User: How does a nanobody hold a surface that mixes charged side chains, hydrophobic patches and exposed backbone? Any polar group it covers loses water and needs a new partner. The target is the MTTase N-terminal domain of tRNA-2-methylthio-N(6)-dimethylallyladenosine synthase from Thermosynechococcus vestitus.

Target sequence: RRYYITTFGCQMNKADSERMAGILEAMGLELAAEPDEADVLLYNTCTIRDNAEQKLYSYLGRQAKRKHQDPNLTLIVAGCVAQQEGEQLLRRVPEVDLVMGPQYANRLGELLEQVWN

Starting nanobody: EVKLVESGGGLVQPGGSLRLSCAASGFGINILIMAWYRQTPGKQRDLVADIDLDGNTRYGDSVKGRFTISRDNTKNTVYLQMNSLKPEDTAVYYCTAITTDYELHDTYLRSWGQGTQVTVSS

Structure prediction before any mutation:
């Protein structure tokens, strides 16, 4: 399986994304060359920049369409916008499998196992 | 982890009724939203109905007035009463739940059942 992480925002988000990439690689996943080649696709957003939420939902909409053709795609949203939206994100975008707050980056592996089991 | 067990699907004549049930279970989780989606071959899964812990519901436009979603929070079970069934209601019906972990409060997980076939035909 291959993964890709799209990161929006500050240095702390980038550090969290690097930590999560390390966890995914420890689980045996390889970095995909681009999002469309990933089996596990994670959007990490923890920024108050203009339109960050709008960009997130735009990206999710495109990946939701791809997931209809490839139901094995695992979609994950992490970070502050995920925390703010909570379960309503999953209600709006049923194709997303996991929403996790920024404090749980180190728990990605166990959460992903729950998604797959 | 969350386990969803669906039942109640089958073959029914137009104008008939069916009641679907889905029991959710899991260790250390809180089940926030339960829902039914349906899918016909070659098409995406469409919302049929969902219901939250407070009993607030949503319905797809094509089933409004004919289907009723309800929930027993003590059994973590969701029901879909389907009345006035039409051939276009023929689909695989999937139970789904949005859950959170008691320890990981800002973590939300979507789980899907295996699906149950509903066929509306003469």
């Amino acid at each position: 399986r291959r993964y890709y992480i799209t990161t929006f925002g500050c240095q702390m988000n980038k550090a969290d994304s690097e930590r999560m990439a390390g966890i995914l690689e420890a689980m045996g996943l390889e970095l995909a060359a681009e999002p469309d080649e990933a089996d596990v696709l994670l959007y990490n957003t923890c920024t108050i920049r203009d339109n960050a939420e709008q960009k997130l939902y735009s990206y999710l909409g495109r990946q939701a369409k791809r997931k209809h053709q490839d139901p094995n795609l695992t979609l994950i949203v992490a970070g502050c916008v995920a925390q703010q939206e909570g379960e309503q994100l999953l209600r709006r975008v049923p194709e997303v499998d996991l929403v996790m707050g920024p404090q749980y980056a180190n728990r990605l592996g166990e959460l992903l196992e729950q998604v797959w089991n | 982890e969350v386990k969803l067990v669906e039942s109640g699907g089958g073959l029914v004549q137009p104008g008939g009724s069916l009641r679907l049930s889905c029991a959710a279970s899991g260790f250390g989780i809180n089940i926030l939203i339960m829902a039914w989606y349906r899918q016909t071959p070659g098409k995406q899964r469409d919302l049929v109905a969902d219901i939250d812990l407070d009993g607030n519901t949503r319905y797809g436009d094509s089933v409004k007035g004919r289907f009723t979603i309800s929930r027993d929070n003590t059994k973590n079970t969701v029901y879909l009463q389907m009345n006035s069934l039409k051939p276009e209601d023929t689909a695989v019906y999937y139970c789904t739940a949005i859950t959170t972990d008691y320890e990981l409060h800002d973590t939300y997980l979507r789980s899907w059942g295996q699906g149950t076939q509903v066929t509306v035909s003469s």

Expert: Every structure and binding outcome here is a computed prediction, with nothing measured. Numbering is sequential along each chain and follows no antibody scheme.

In the starting nanobody, our first working design, CDR3 forms backbone hydrogen bonds with target Asp97, Val99 and Gly101. CDR1 rests against target Glu87 and Arg91, and CDR2 also meets that arginine.

User: Does Glu103→Leu/Asp106→Ser/Tyr108→Val, in CDR3, strengthen or weaken the complex?

Expert: It weakens the predicted complex greatly and is dropped. Binder position 103 only grazes target Tyr104 either way. Ser106 keeps the aspartate's hydrogen bond to target Gln103 but loses the one to Gln83. Val108 retains the backbone pairing while trading contact with target Gly86 for Leu90. This mutant alone cannot show which substitution is responsible.

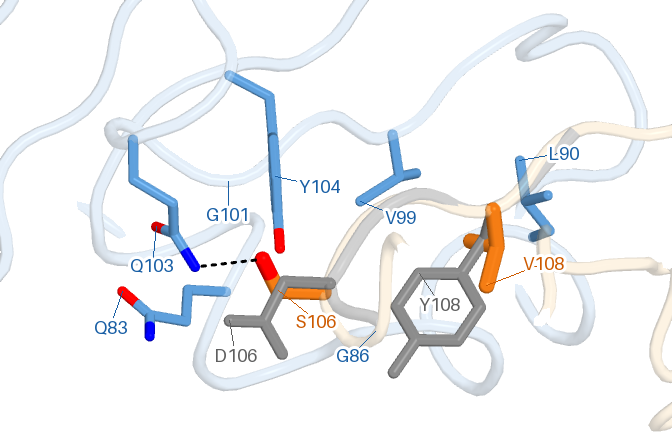
Asp106→Ser/Tyr108→Val near target Gln83, Gly86, Leu90 and Gln103, with old side chains gray, new ones orange and target residues blue. Each close-up shows one of several predicted models, with close polar atoms joined by dashes; the description keeps to bonds found in a majority of the models.

User: Where does Ile31→Val/Leu32→Pro, in CDR1, stand relative to the working design?

Expert: About level in predicted binding, so it is not adopted. Neither residue at binder position 31 touches the target consistently, and Pro32 lies against target Glu87 as leucine does. That contact apparently does not require leucine.

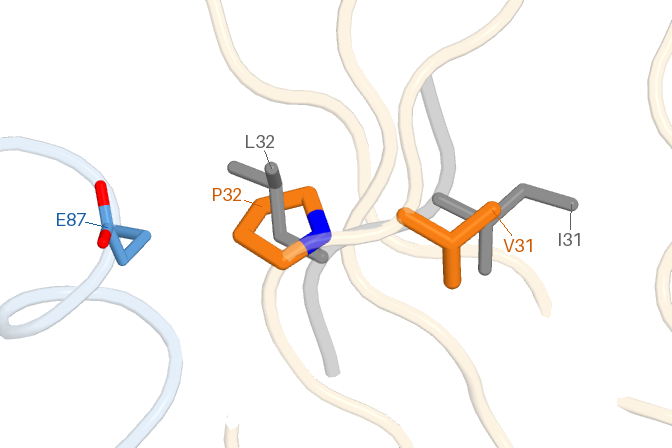
Ile31→Val/Leu32→Pro, shown with target Glu87.

User: Does Arg58→Lys/Leu104→Lys/His105→Lys improve binding, or is it a liability?

Expert: Neither; it is predicted to be neutral, and the working design stays. In CDR3, Lys104 gains a salt bridge to target Glu110 but brings positive charge near target Arg107, while the backbone of binder Lys105 hydrogen-bonds to target Tyr104. In CDR2, Lys58 loses the arginine's packing and hydrogen bond with target Arg91. The gains and losses may cancel.

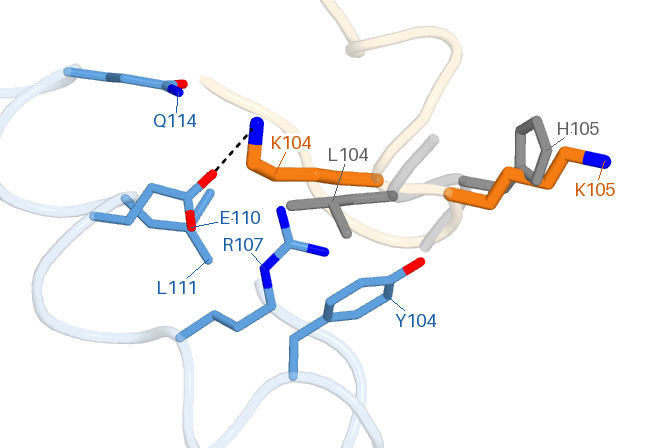
Leu104→Lys/His105→Lys beside target Tyr104, Arg107, Glu110 and Leu111.

User: Does Arg58→Asp/Tyr108→Glu favour binding or disfavour it?

Expert: It disfavours binding in the prediction and is discarded. Despite its complementary charge, binder Asp58 hardly reaches target Arg91, and the arginine's hydrogen bond is gone. Binder Glu108 keeps the backbone bond to target Val99 but stops packing against it. It also puts a carboxylate beside target Glu87, plausibly a cost, though the two substitutions are not separated.

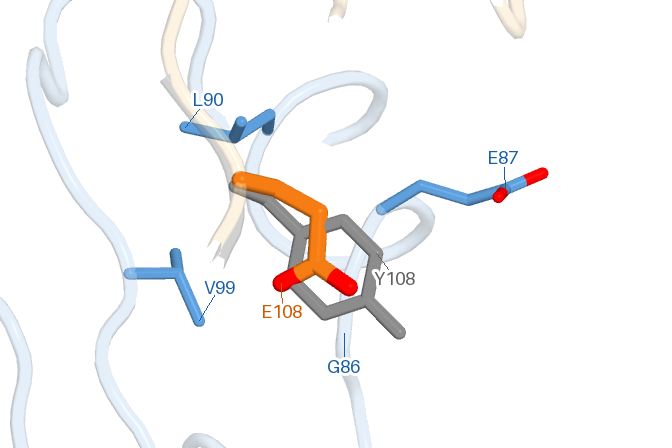
Tyr108→Glu among target Gly86, Glu87, Leu90 and Val99.

User: Is binding gained or reduced with Ile33→Thr/Thr107→Val?

Expert: Predicted binding is gained, and this becomes the working design. In CDR1, Thr33 preserves isoleucine's contact with target Arg91 and adds hydrogen bonds to Glu87. In CDR3, Val107 replaces a hydroxyl with a methyl, touching target Tyr104 as well as Leu111. Each seems to suit its surroundings, a hydroxyl beside a carboxylate and a hydrocarbon on a hydrophobic patch, but the credit belongs to the pair.

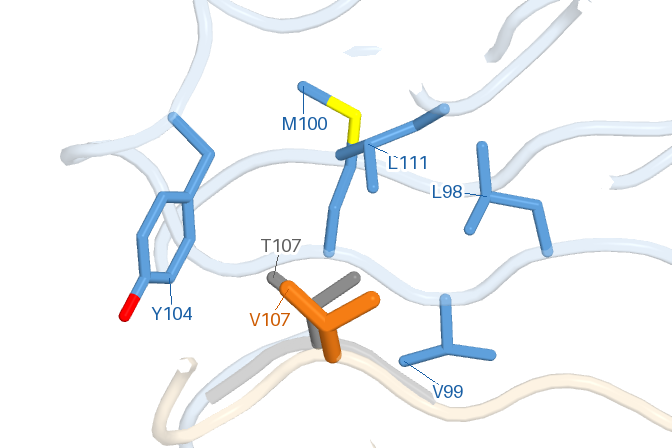
Thr107→Val beside target Met100, Tyr104 and Leu111.

User: Does Asp106→Gly strengthen or weaken the complex?

Expert: It does neither in the model, so aspartate stays. Binder Gly106 gives up the side-chain hydrogen bonds to target Gln83 and Gln103 but keeps the backbone bond to Gly101, and the backbone of binder His105 picks up target Gln103. The aspartate's bonds may do little more than repay the cost of taking it out of water.

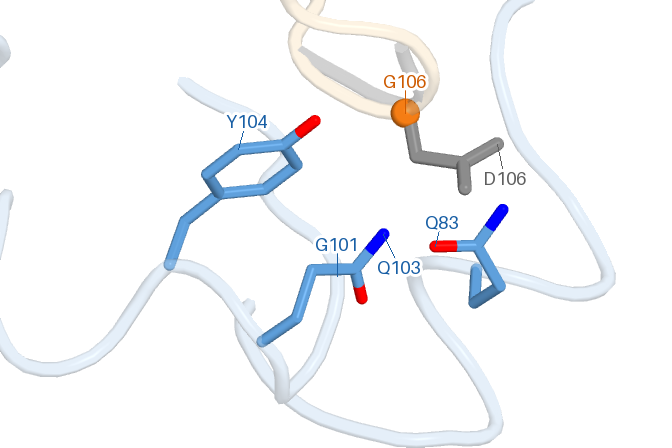
Asp106→Gly near target Gln83, Gly101 and Gln103.

User: Where does Asp52→Gln/Tyr108→His stand against the working design?

Expert: Far behind in predicted binding, and it is dropped. In CDR2, Asp52 has a salt bridge to target Arg91, which neutral glutamine merely touches. Binder His108 keeps tyrosine's contacts and even adds a hydrogen bond to the backbone of target Glu87, while CDR1 loses some contact with Glu87 and Arg91. The missing charge pair, the smaller and more polar ring, or both could be responsible.

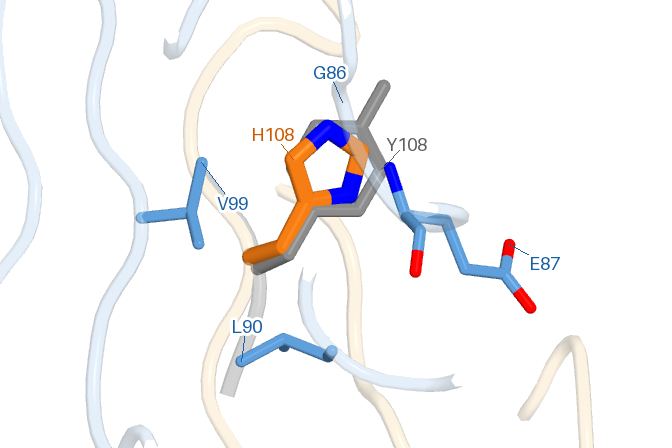
Tyr108→His among target Gly86, Glu87, Leu90 and Val99.

User: Is Ile51→Glu/Arg58→Tyr/Asp106→Ser an improvement or a liability?

Expert: A large predicted liability, so it is set aside. In CDR2, Glu51 loses isoleucine's faint contact with target Arg91, and Tyr58 loses arginine's hydrogen bond to that residue's backbone. Binder Ser106 lets go of target Gln83, and CDR1 again sheds contacts. Since glycine is tolerated at 106, suspicion leans toward the CDR2 substitutions, without proof.

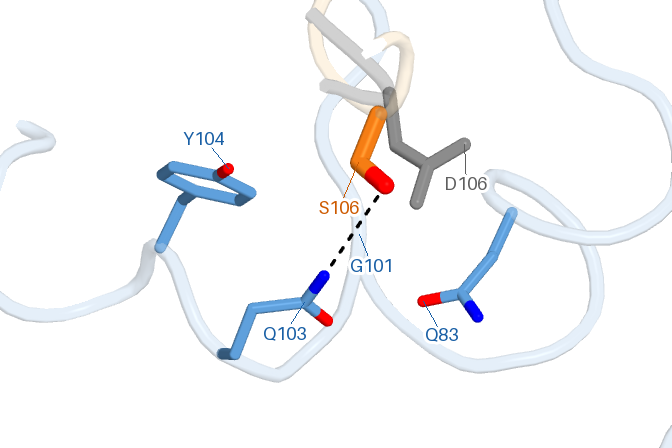
Asp106→Ser near target Gln83, Gly101, Gln103 and Tyr104.

User: Does Tyr108→Val alone favour binding or disfavour it?

Expert: It strongly disfavours modelled binding, so tyrosine stays. Valine keeps the backbone bond to target Val99 and touches Gly86 and Leu90, but loses the ring's packing against Glu87 and Val99. Nearby, binder Asp106 loses its bond to target Gln103. With the substitution isolated, the likely lesson is that a short, branched side chain cannot cover the surface that the ring spans.

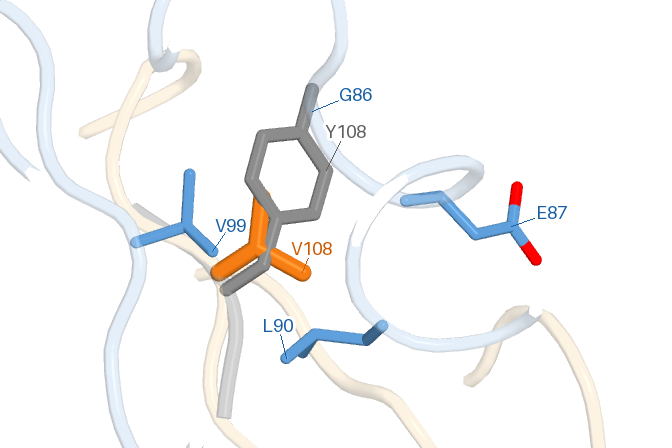
Tyr108→Val among target Gly86, Glu87, Leu90 and Val99.

User: Is binding gained or reduced with His105→Ile/Arg110→Trp, in CDR3?

Expert: Neither; computed binding is about unchanged, and the mutant is not kept. Binder Ile105 retains the hydrogen bond to target Tyr104, made through its own backbone. Binder Trp110, like arginine, bonds to the backbone of target Leu90 and Pro94 and lies against Pro94, and it adds packing on Leu90. Positive charge at binder position 110 therefore seems dispensable.

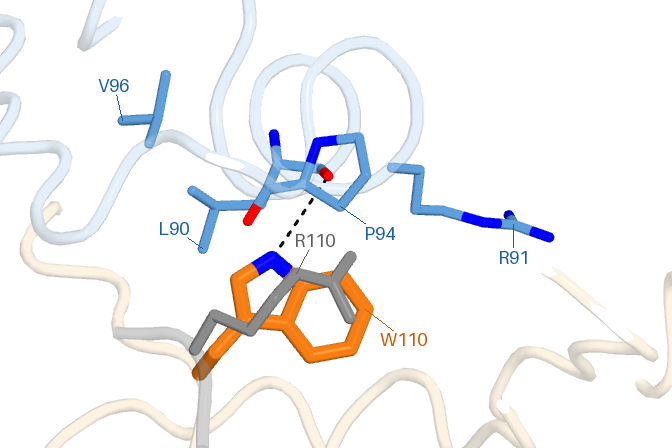
Arg110→Trp beside target Leu90, Arg91, Pro94 and Val96.

User: Does Leu109→Arg strengthen or weaken the complex?

Expert: It strengthens the predicted complex slightly and joins the working design. This CDR3 leucine touches target Leu98 and Val115. Arginine keeps the Leu98 contact, gives up Val115 and hydrogen-bonds to target Gln114. Its hydrocarbon stem probably stands in for leucine while its polar tip reaches the amide.

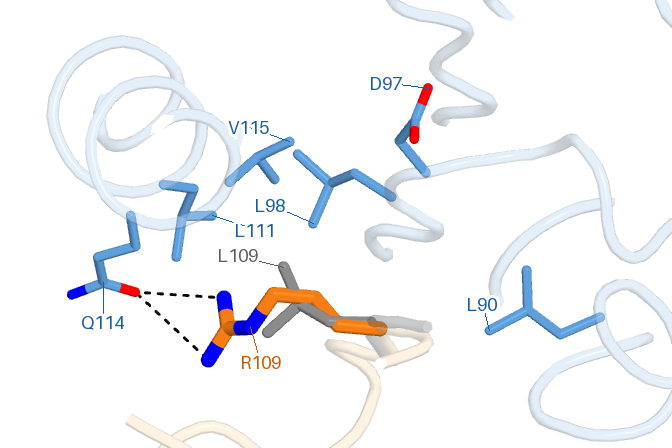
Leu109→Arg near target Leu98, Gln114 and Val115.

User: Where does Thr33→Ile/Arg109→Ile stand relative to the working design?

Expert: Behind it, by prediction, so Thr33 and Arg109 remain. Binder Ile33 still touches target Arg91 but loses the hydrogen bonds to Glu87. Binder Ile109 rests against target Leu98 and Gln114 with no polar tip to offer. The salt bridge from binder Asp52 to target Arg91 also disappears. Lost polar pairing is a plausible cause, though its share at each position is unknown.

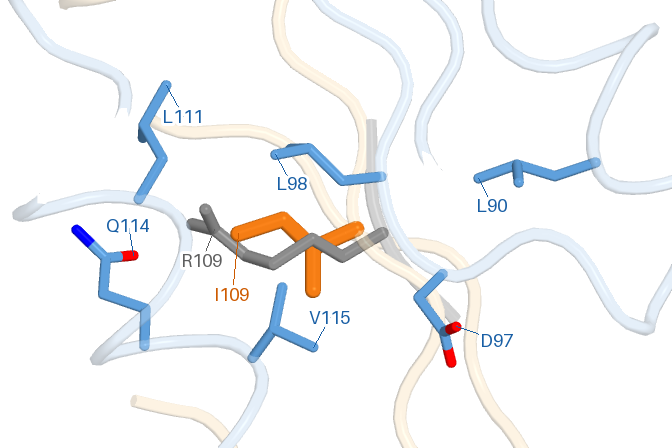
Arg109→Ile near target Leu98, Gln114 and Val115.

User: Does Thr33→Ile/Leu104→Met/Tyr108→Phe improve binding, or is it a liability?

Expert: Neither; it is expected to be neutral and is not carried forward. Binder Phe108 reproduces tyrosine's contacts, suggesting that the ring matters more than the hydroxyl. Binder Met104 keeps target Tyr104 and exchanges Arg107 for Leu111. Binder Ile33 replaces the hydrogen bonds to target Glu87 with packing, so those bonds are either modest contributors or compensated here.

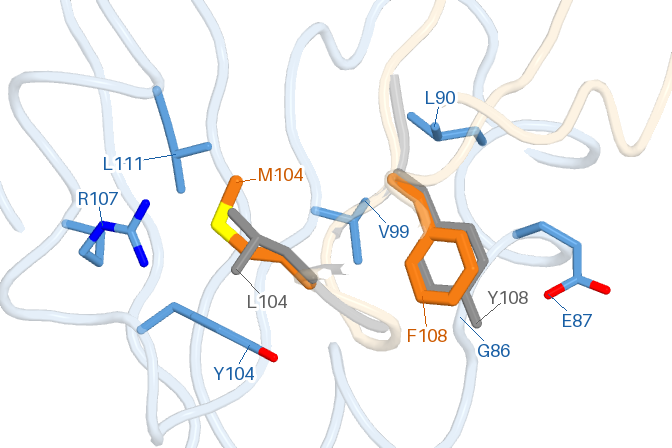
Leu104→Met/Tyr108→Phe with target Glu87, Val99, Tyr104, Arg107 and Leu111.

User: Does Leu104→Met/His105→Pro/Arg110→Ile favour binding or disfavour it?

Expert: It favours predicted binding, and all three substitutions enter the working design. Binder Met104 again shifts from target Arg107 to Leu111. Binder Pro105 loses the backbone hydrogen bond to target Tyr104 and only brushes it. Binder Ile110 gives up a hydrogen bond to the backbone of target Leu90 but packs against both Leu90 and Pro94. Better hydrophobic fit and a loop stiffened by proline are possible reasons, but no mutant isolates either.

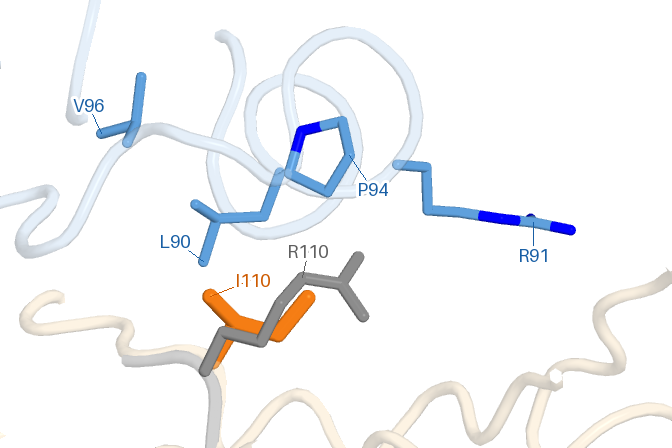
Arg110→Ile beside target Leu90, Arg91, Pro94 and Val96.

User: Is binding gained or reduced with Asn30→Arg/Arg109→Ile/Ile110→Leu?

Expert: Reduced, according to the prediction, so the working design stands. Position 30 in CDR1 makes no lasting target contact before or after. Binder Leu110 touches the same residues as isoleucine, although framework Trp112 loses contact with target Pro94. Binder Ile109 again lacks the hydrogen bond to target Gln114, which fits a useful role for arginine without clearing the other substitutions.

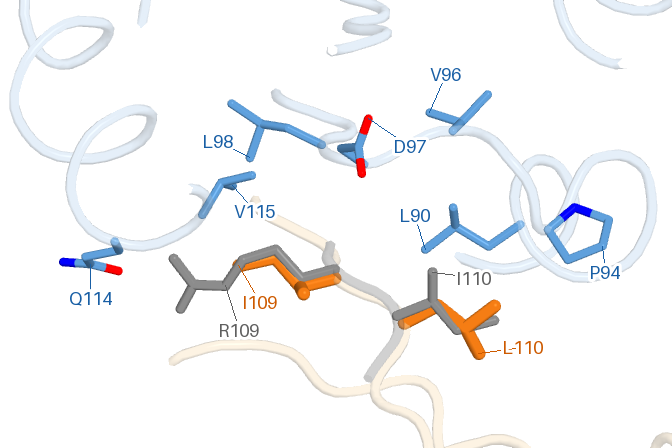
Arg109→Ile/Ile110→Leu near target Leu90, Pro94, Leu98 and Gln114.

User: Which design comes out best overall?

Expert: The one carrying Ile33→Thr/Leu104→Met/His105→Pro/Thr107→Val/Leu109→Arg/Arg110→Ile. It is predicted to bind far better than the start, with a confidently modelled interface.

Final sequence: EVKLVESGGGLVQPGGSLRLSCAASGFGINILTMAWYRQTPGKQRDLVADIDLDGNTRYGDSVKGRFTISRDNTKNTVYLQMNSLKPEDTAVYYCTAITTDYEMPDVYRISWGQGTQVTVSS

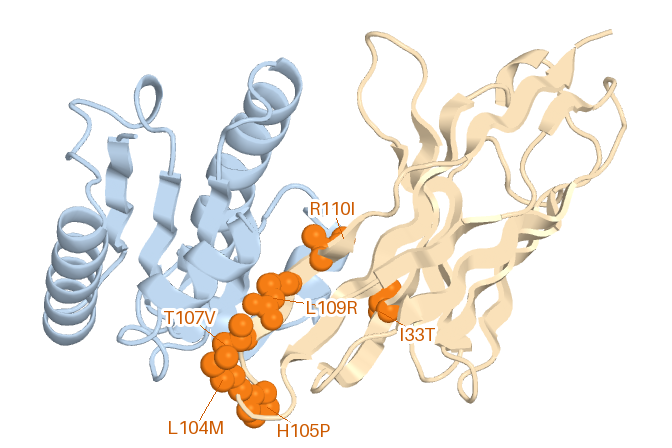
The whole final complex, with the target pale blue, the binder pale orange and side chains that differ from the start as orange spheres.

User: What does this target want from a binder?

Expert: The predictions favour a CDR3 that pairs its backbone with target Val99 and Gly101 and lays a six-membered aromatic ring at position 108 across target Gly86, Glu87 and Val99. Tyrosine serves, and apparently so does phenylalanine. On evidence from combined substitutions, they also favour nonpolar side chains on either side: binder Met104 and Val107 against target Tyr104 and Leu111, and binder Ile110 against target Leu90 and Pro94. Binder position 105 accepts varied residues, including proline, and 106 can do without its side chain.

Around that core, the favoured design supplies polar partners: binder Asp50 and Asp52 for target Arg91, binder Thr33 for target Glu87 and, for a slight gain, binder Arg109 for target Gln114.

The clearest thing to avoid is valine at binder position 108. Histidine or glutamate there, isoleucine at 109, loss of Asp52, and glutamate at 51 with tyrosine at 58 are also suspect, though each appears only alongside other substitutions. An added hydrogen bond or salt bridge does not by itself guarantee better predicted binding.